Biochemist: Which surface of the target does this nanobody cover? The target is a nematode (Tylenchina) protein containing the C-terminal domain of translation elongation factor IF5A.

Target sequence: MDVPVVKRKEYQLLSINDDSYVSLMDLDTCETKDDLKLPEGQLGDEIKQAFEKDESSISLAVVAACGEEAILGWKTMTK

Starting nanobody: QVQLQESGGGLVQAGGSLRLSCVASGRGASMDYTVWFRQAPGKERKFVAAIRRRRTSYAESVKGRFTISRDNAKNTVHLQMNSLKPEDTAVYYCHSYLFRYREHYWGKGTQVTVSS

Predicted complex (target, then binder):
């Protein structure tokens, strides 16, 4: 039985749009990504609050598995 | 239509300085989230520095030597490059994400060559 491949990438959060879509950029590869929505619930609320506070750059962890992608984490990047 | 144009590249000796500029032009142009990348010959394009409002971030290899800044009056982002090293030799590209249009823009790049 094969184990599903899980890919994890971190993206810089560029914008949270009015329709809850986010605009992302992978700072290592220059890849841009605009097709995900901010997660609902506590995780999304935390990301939104951190981004709107605008004290640090925000990095989102995007996990891809089984043809789906989801934002599963975030962190601040100081300096 | 918005366009980005880089300038300020050139040839400089190791230890020297250059100041790159990225200017946004066109109707509704802005520089809301701007990132500098660089691409050395035969290598992949790499992150250098980013700026949003007054928050900045840098690749580890350039921290303390490069400074990114914005001139709101001229709709321009600068990259001040000090203590340049031969490994800084690359084509430097400006990217900007414009919130109003939800669009990504790239410049054509400017060559920086640092001789030993």
């Amino acid at each position: 039985m094969d184990v599903p491949v899980v890919k994890r990438k971190e993206y810089q959060l560029l914008s949270i749009n009015d329709d809850s879509y986010v605009s992302l950029m992978d700072l290592d590869t220059c890849e841009t990504k605009d097709d995900l929505k901010l997660p609902e619930g506590q995780l999304g609320d935390e990301i939104k609050q951190a981004f709107e506070k605008d004290e640090s750059s925000i990095s989102l962890a995007v996990v891809a598995a089984c043809g789906e992608e989801a934002i599963l984490g975030w962190k601040t990047m100081t300096k | 239509q918005v366009q980005l144009q880089e300038s300020g590249g050139g040839l400089v000796q190791a230890g020297g300085s250059l100041r790159l500029s990225c200017v946004a032009s066109g109707r509704g142009a802005s520089m809301d989230y701007t990132v500098w990348f660089r691409q050395a010959p035969g290598k992949e394009r790499k992150f250098v520095a980013a700026i949003r409002r007054r928050r900045t971030s840098y690749a580890e290899s350039v921290k303390g030597r490069f400074t990114i800044s914005r001139d709101n009056a001229k709709n321009t982002v600068h990259l001040q490059m000090n203590s340049l090293k031969p490994e800084d030799t690359a084509v430097y590209y400006c990217h900007s994400y414009l919130f109003r249009y939800r669009e990504h823009y790239w410049g054509k790049g400017t060559q920086v060559t640092v001789s030993s």

Structural biologist: It covers a face of strands carrying the target's L14, S15 and M25, plus a helix end and neighboring loops containing the acidic D19, D34 and D54. Numbering is sequential along each chain, not an antibody scheme. All structures and binding changes here are computed, with nothing measured at the bench.

Biochemist: The first design combines S57→K and Y97→L. The binder's S57 only grazes target Q12 and S57, while Y97 in CDR3 lies against target L14, S15 and S23, hydrogen-bonding to S23. Does the pair improve complementarity?

Structural biologist: No, predicted binding worsens, and no reliable pose emerges. Leucine cannot make that hydrogen bond, but the lysine could also be responsible.

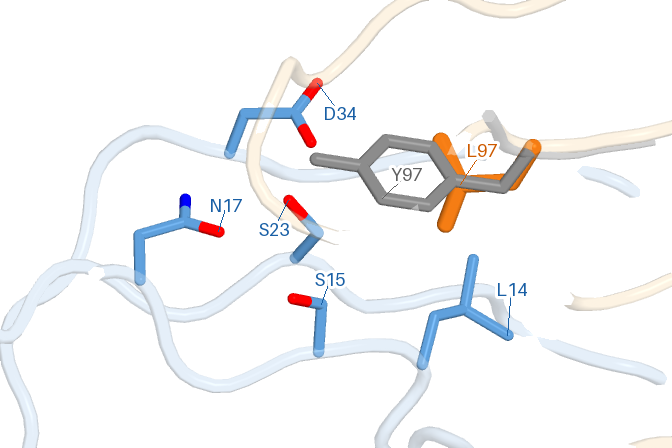
Y97→L overlaid on the earlier pose near target L14, S15 and S23, with the old side chain gray, the new one orange and target residues blue. Here and below, any dashes link polar atoms that lie close in one sampled model; some don't hold up in repeat predictions, and the text doesn't count them.

Biochemist: Next come Y33→E and R55→L. In CDR1, Y33 hydrogen-bonds to target Q12 and rests on L14. In CDR2, R55 salt-bridges target D54 and hydrogen-bonds to S56 and S57. Is this a gain in affinity?

Structural biologist: No, predicted affinity falls, and the binder's placement is uncertain. Glutamate may suit the greasy target L14 poorly, though the two mutations cannot be separated.

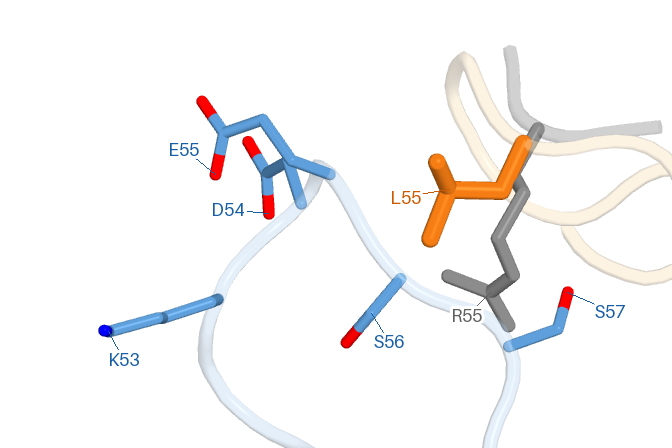
R55→L beside target D54, E55, S56 and S57.

Biochemist: Can Y33→W alone, changing the ring that meets target Q12 and L14, out-bind the starting design?

Structural biologist: No, it is predicted to fall short, without a dependable pose. Tryptophan is bulkier and lacks the hydroxyl, so tyrosine's particular shape and polarity may matter.

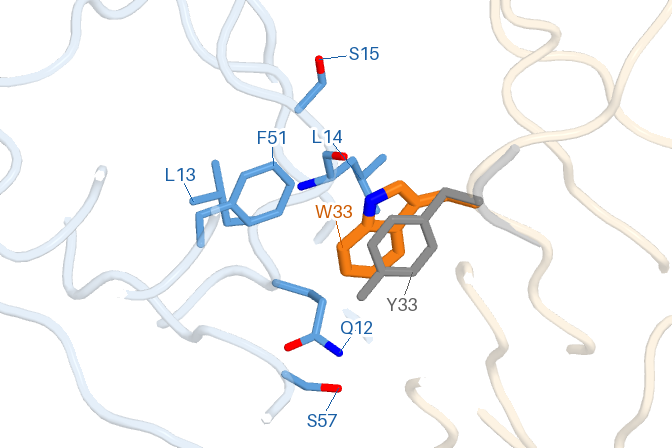
Y33→W overlaid on the earlier pose near target Q12 and L14.

Biochemist: What follows from Y97→H, replacing the tyrosine that lies on target L14, S15 and S23?

Structural biologist: Predicted binding becomes stronger, making this the incumbent, the best design so far. H97 still touches target L14 and hydrogen-bonds to both S15 and S23, although binder R55 loses its bond to the target S56 backbone. A compact polar ring seems to suit the two serines.

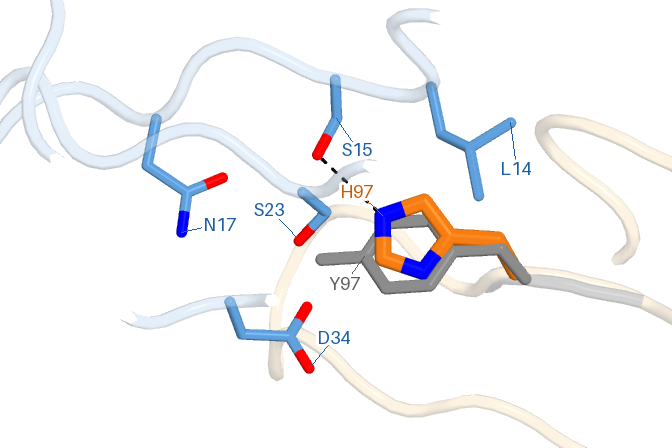
Y97→H among target L14, S15 and S23.

Biochemist: The binder's R54, in CDR2, has no lasting contact with the target. How would you describe the impact of R54→T?

Structural biologist: Negative, by prediction. Threonine makes no lasting contact either, and binder F99 slips off target S15. The contacts offer no clear explanation.

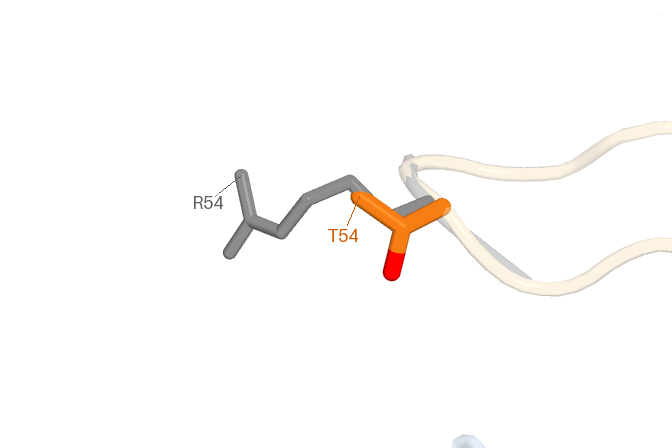
R54→T, with no target residue near enough to draw.

Biochemist: Does H97→F improve complementarity where histidine bonds to target S15 and S23?

Structural biologist: No, modelled binding worsens sharply, and the pose is unresolved. Phenylalanine offers the serines no hydrogen-bonding partner, which probably matters here.

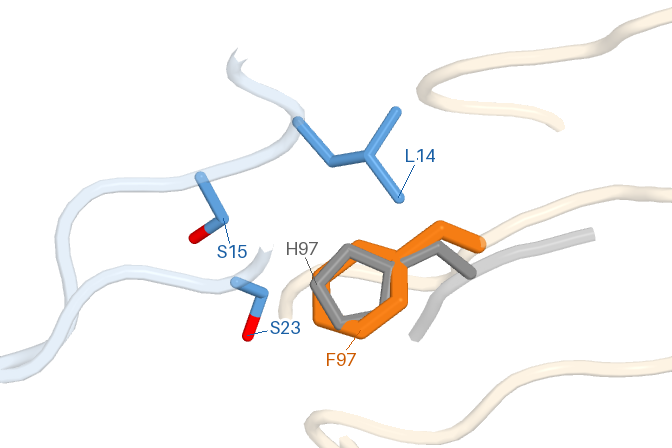
H97→F near target L14, S15 and S23.

Biochemist: Now R52→H with R102→T. In CDR2, R52 lies on target F51, bonds to its backbone and salt-bridges D54. In CDR3, R102 touches target N17 and Y21 and salt-bridges D19. Does affinity rise?

Structural biologist: No, predicted affinity drops steeply, with no credible pose. Two salt-bridging arginines go at once, and either loss could contribute.

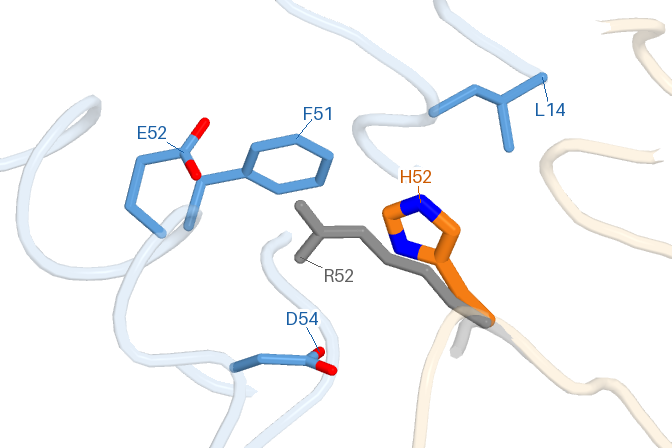
R52→H overlaid on the earlier pose near target F51, E52 and D54.

Biochemist: The binder's R55 runs along the target loop from D54 to S57, salt-bridging D54 and hydrogen-bonding to S57. Can R55→M out-bind the incumbent?

Structural biologist: Yes, in the prediction it can, and it becomes the incumbent. M55 covers the same loop without the salt bridge, and the backbones of binder R54 and M55 now both hydrogen-bond to target D54. A flexible, uncharged chain may let the loops settle together.

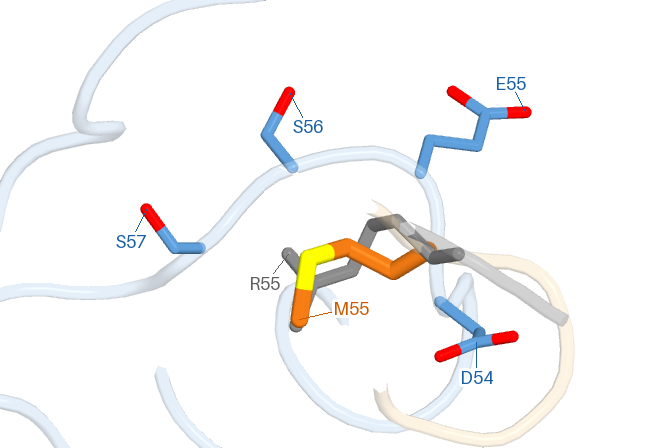
R55→M along target D54, E55, S56 and S57.

Biochemist: What does R52→Y do, given that this arginine engages target F51 and D54?

Structural biologist: Predicted binding becomes much weaker. The binder adopts a different pose, with Y52 against target L14 and bonded to its backbone. Arginine's hold on the helix end probably helps set the orientation.

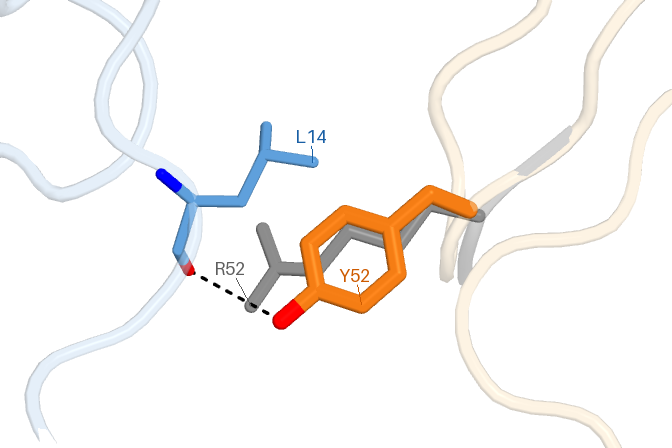
R52→Y near target L14, with the old binder overlaid on the new pose.

Biochemist: H95, in CDR3, rests against target M25. What is the impact of H95→V?

Structural biologist: Strongly negative in the modelling, with no trustworthy placement. Valine is hydrophobic like methionine, but may be too short to fill the space the ring occupies.

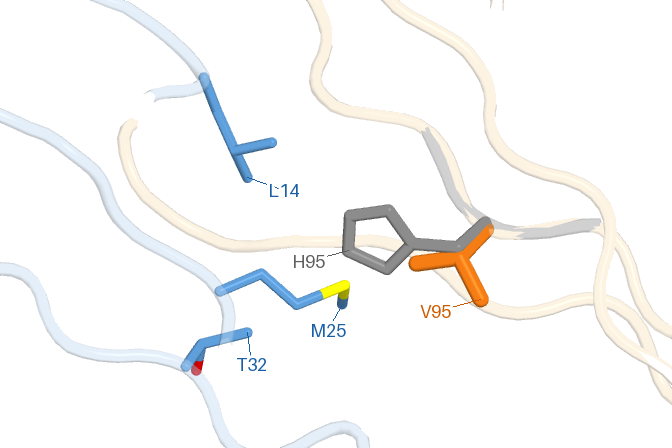
H95→V overlaid on the earlier pose near target L14, M25 and T32.

Biochemist: Neither L98 nor F99, in CDR3, consistently touches the target in the incumbent. Do L98→Q and F99→L together improve complementarity?

Structural biologist: Yes, predicted binding improves greatly, and both carry forward. L99 nestles against target S15 and N17, while Q98 makes no regular contact. Binder R102 gains a hydrogen bond to target N17, though H97 loses its bond to S23 and M55 leaves target E55. Leucine may fit this strand better, but the credit belongs to the pair.

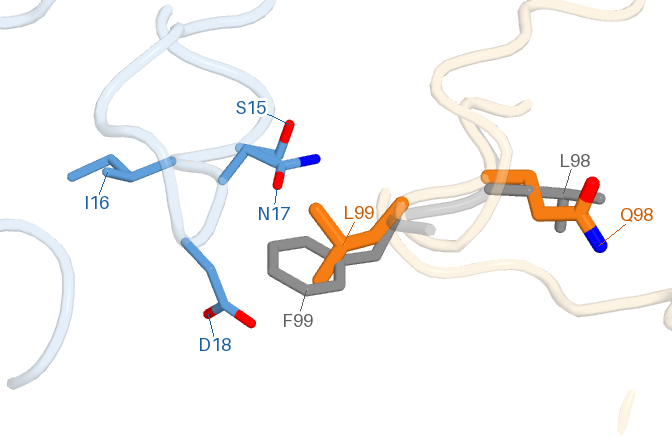
F99→L and L98→Q near target S15, I16 and N17.

Biochemist: Is Y33→T a gain-of-affinity mutation, where tyrosine spans target Q12 and L14?

Structural biologist: No, computed affinity is far lower. T33 touches target L14 and bonds to its backbone, but no longer reaches Q12. Binder H97 regains its bond to target S23, while F37 loses target L27 and R102 trades N17 for Y21. The shorter side chain apparently lets the interface shift.

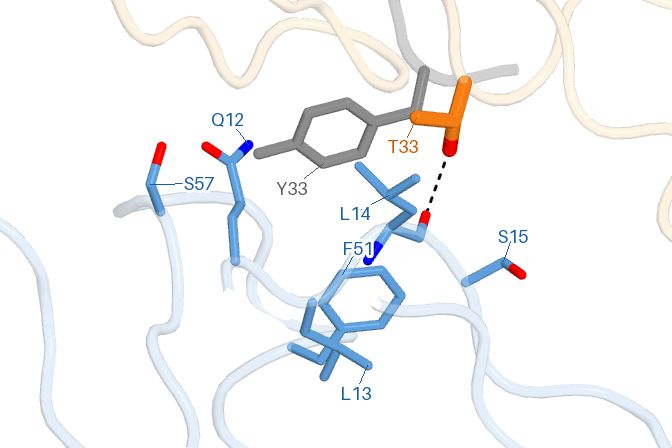
Y33→T near target Q12, L14 and S15.

Biochemist: In this incumbent, R52 holds target F51 and salt-bridges both E52 and D54. Can R52→Y out-bind it in this setting?

Structural biologist: No, it is predicted to fall far short, this time without a convincing pose. A neutral ring presumably cannot replace a charge shared between two acids.

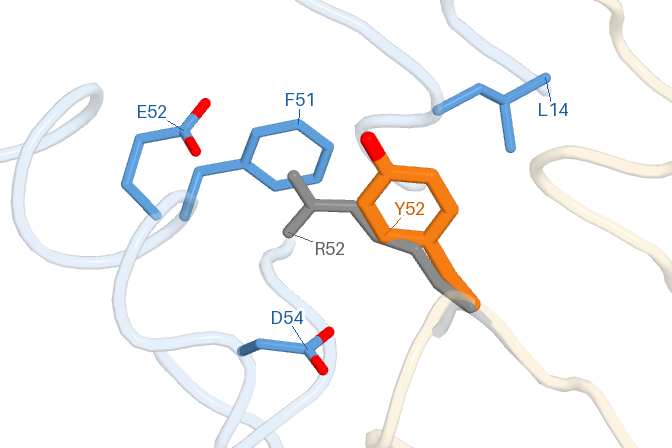
R52→Y overlaid on the earlier pose near target F51, E52 and D54.

Biochemist: What follows from Y33→R with H104→D? Y33 meets target Q12 and L14, and H104 in CDR3 touches target T32 and hydrogen-bonds to D34.

Structural biologist: Predicted binding becomes much weaker, and the docking is unclear. Aspartate could repel target D34, and arginine may cover L14 poorly, but neither is tested alone.

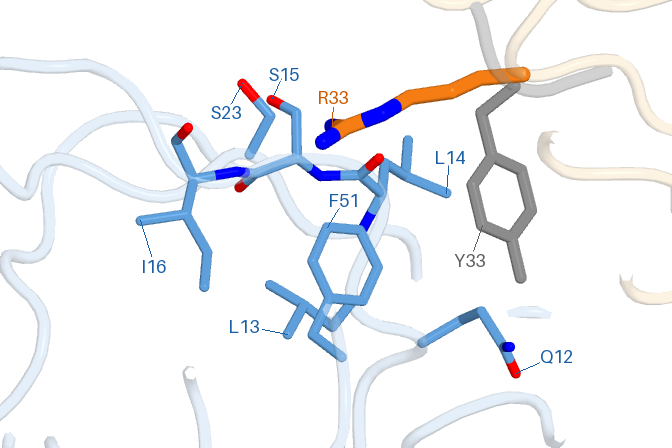
Y33→R overlaid on the earlier pose near target Q12, L14 and S15.

Biochemist: And the impact of Y33→R with R54→H? Besides the tyrosine on target Q12 and L14, this changes binder R54, whose backbone bonds to target D54.

Structural biologist: Heavily negative, as computed, with no settled pose. Histidine could keep a backbone bond, so the tyrosine is a natural suspect, yet replacing binder R54 alone also hurt earlier.

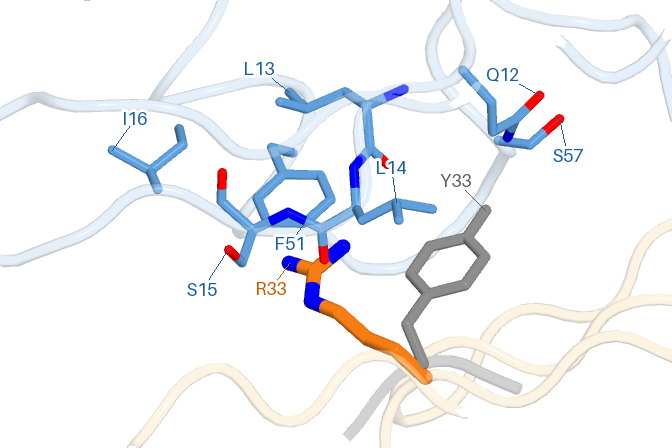
Y33→R overlaid on the earlier pose near target Q12, L14 and F51.

Biochemist: Does R52→K improve complementarity with target F51, E52 and D54, the arginine's partners?

Structural biologist: No, predicted binding is much worse, and no pose is well supported. Positive charge alone seems insufficient. Arginine's flat guanidinium group reaches farther and can donate hydrogen bonds in several directions.

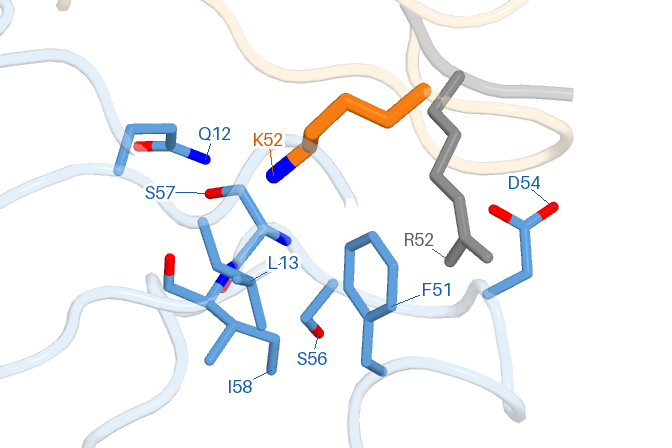
R52→K overlaid on the earlier pose near target F51, D54 and S57.

Biochemist: Next are R52→D and M55→R. R52 holds that helix end and its acids, while M55 lines target D54, S56 and S57. Is there an affinity gain?

Structural biologist: No, predicted affinity falls markedly, leaving the pose undetermined. Aspartate would face the target's acids, and arginine at binder position 55 reverses an earlier improvement, so both may contribute.

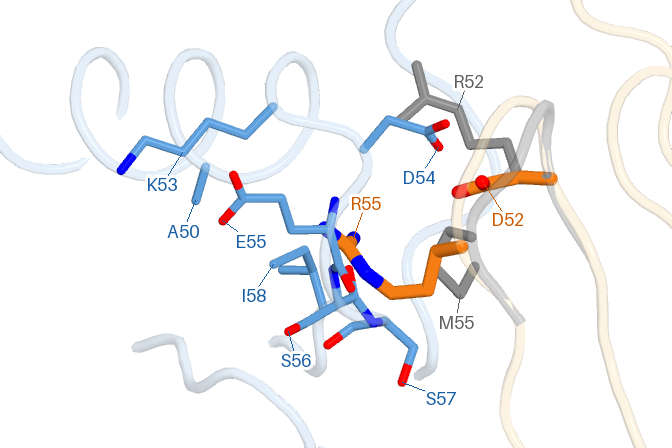
M55→R and R52→D overlaid on the earlier pose near target D54, S56 and S57.

Biochemist: H97 now touches target L14 and S23 and hydrogen-bonds to S15. Can H97→Y out-bind the incumbent?

Structural biologist: No, it falls well short in the prediction. Y97 bonds to target N17 and S23 but leaves L14. Binder R53 gains a salt bridge to target D54, yet Y33 loses its bond to Q12, and R52 its bonds to target F51 and E52. The longer side chain seems to win local bonds at the expense of those elsewhere.

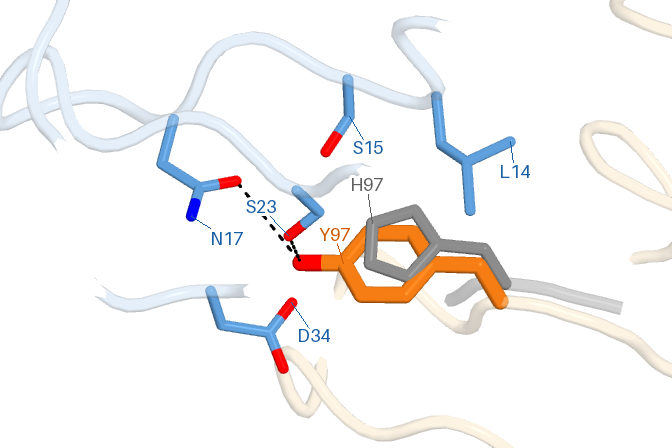
H97→Y among target L14, S15, N17 and S23.

Biochemist: R102 lies against target N17, hydrogen-bonds to it and salt-bridges D19. What is the consequence of R102→Y?

Structural biologist: Modelled binding becomes far weaker, with no reliable arrangement of the complex. Tyrosine cannot form the salt bridge, which probably secures this edge of the interface.

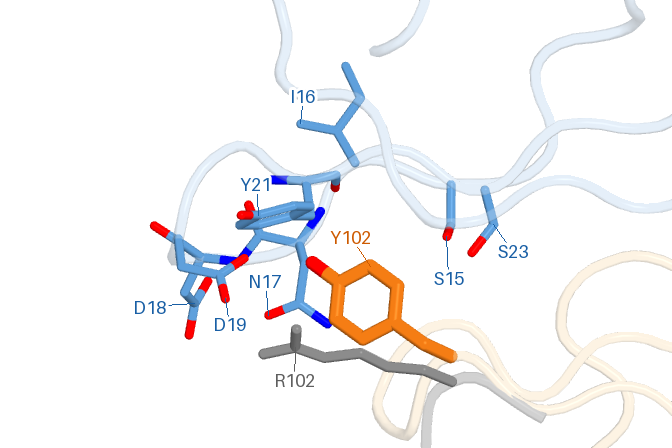
R102→Y overlaid on the earlier pose near target N17, D19 and Y21.

Biochemist: Which design is best overall?

Structural biologist: The one carrying R55→M, Y97→H, L98→Q and F99→L. It is predicted to bind far better than the start, with a confidently modelled interface.

Final nanobody: QVQLQESGGGLVQAGGSLRLSCVASGRGASMDYTVWFRQAPGKERKFVAAIRRRMTSYAESVKGRFTISRDNAKNTVHLQMNSLKPEDTAVYYCHSHQLRYREHYWGKGTQVTVSS

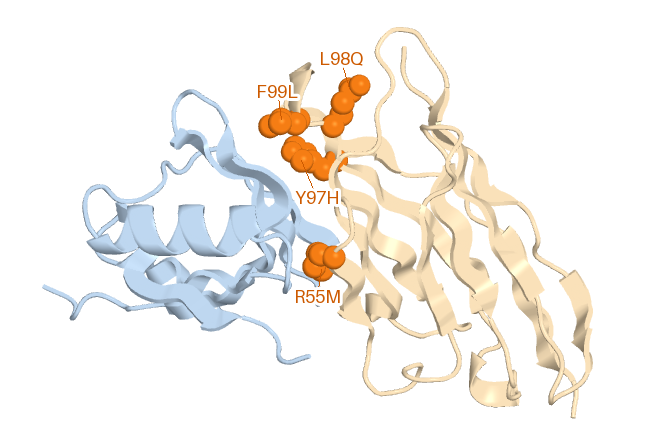
The final complex, with the target pale blue, the binder pale orange and side chains that differ from the start as orange spheres.

Biochemist: So what does this target want from a binder?

Structural biologist: The predictions favor arginines at the acidic edges: binder R52 against target F51, E52 and D54, and R102 against target N17 and D19. Across the strands, they favor tyrosine at binder position 33 for target Q12 and L14, a compact polar histidine at 97 beside target S15, and histidine at 95 over target M25. Methionine at binder position 55 suits the target's D54 loop, and leucine at 99, tested only with glutamine at 98, covers target S15 and N17.

The binder's framework residues F37, R45, F47 and W106 cover the patch of target M25, L27 and C30, though they are never varied. Binder H104 bonds to target D34 but is never changed alone.

The predictions argue against larger rings at binder position 97, tryptophan or threonine at 33, valine at 95 and tyrosine at 102. They also disfavor threonine at 54, for unclear reasons, and every replacement tried for R52, even lysine.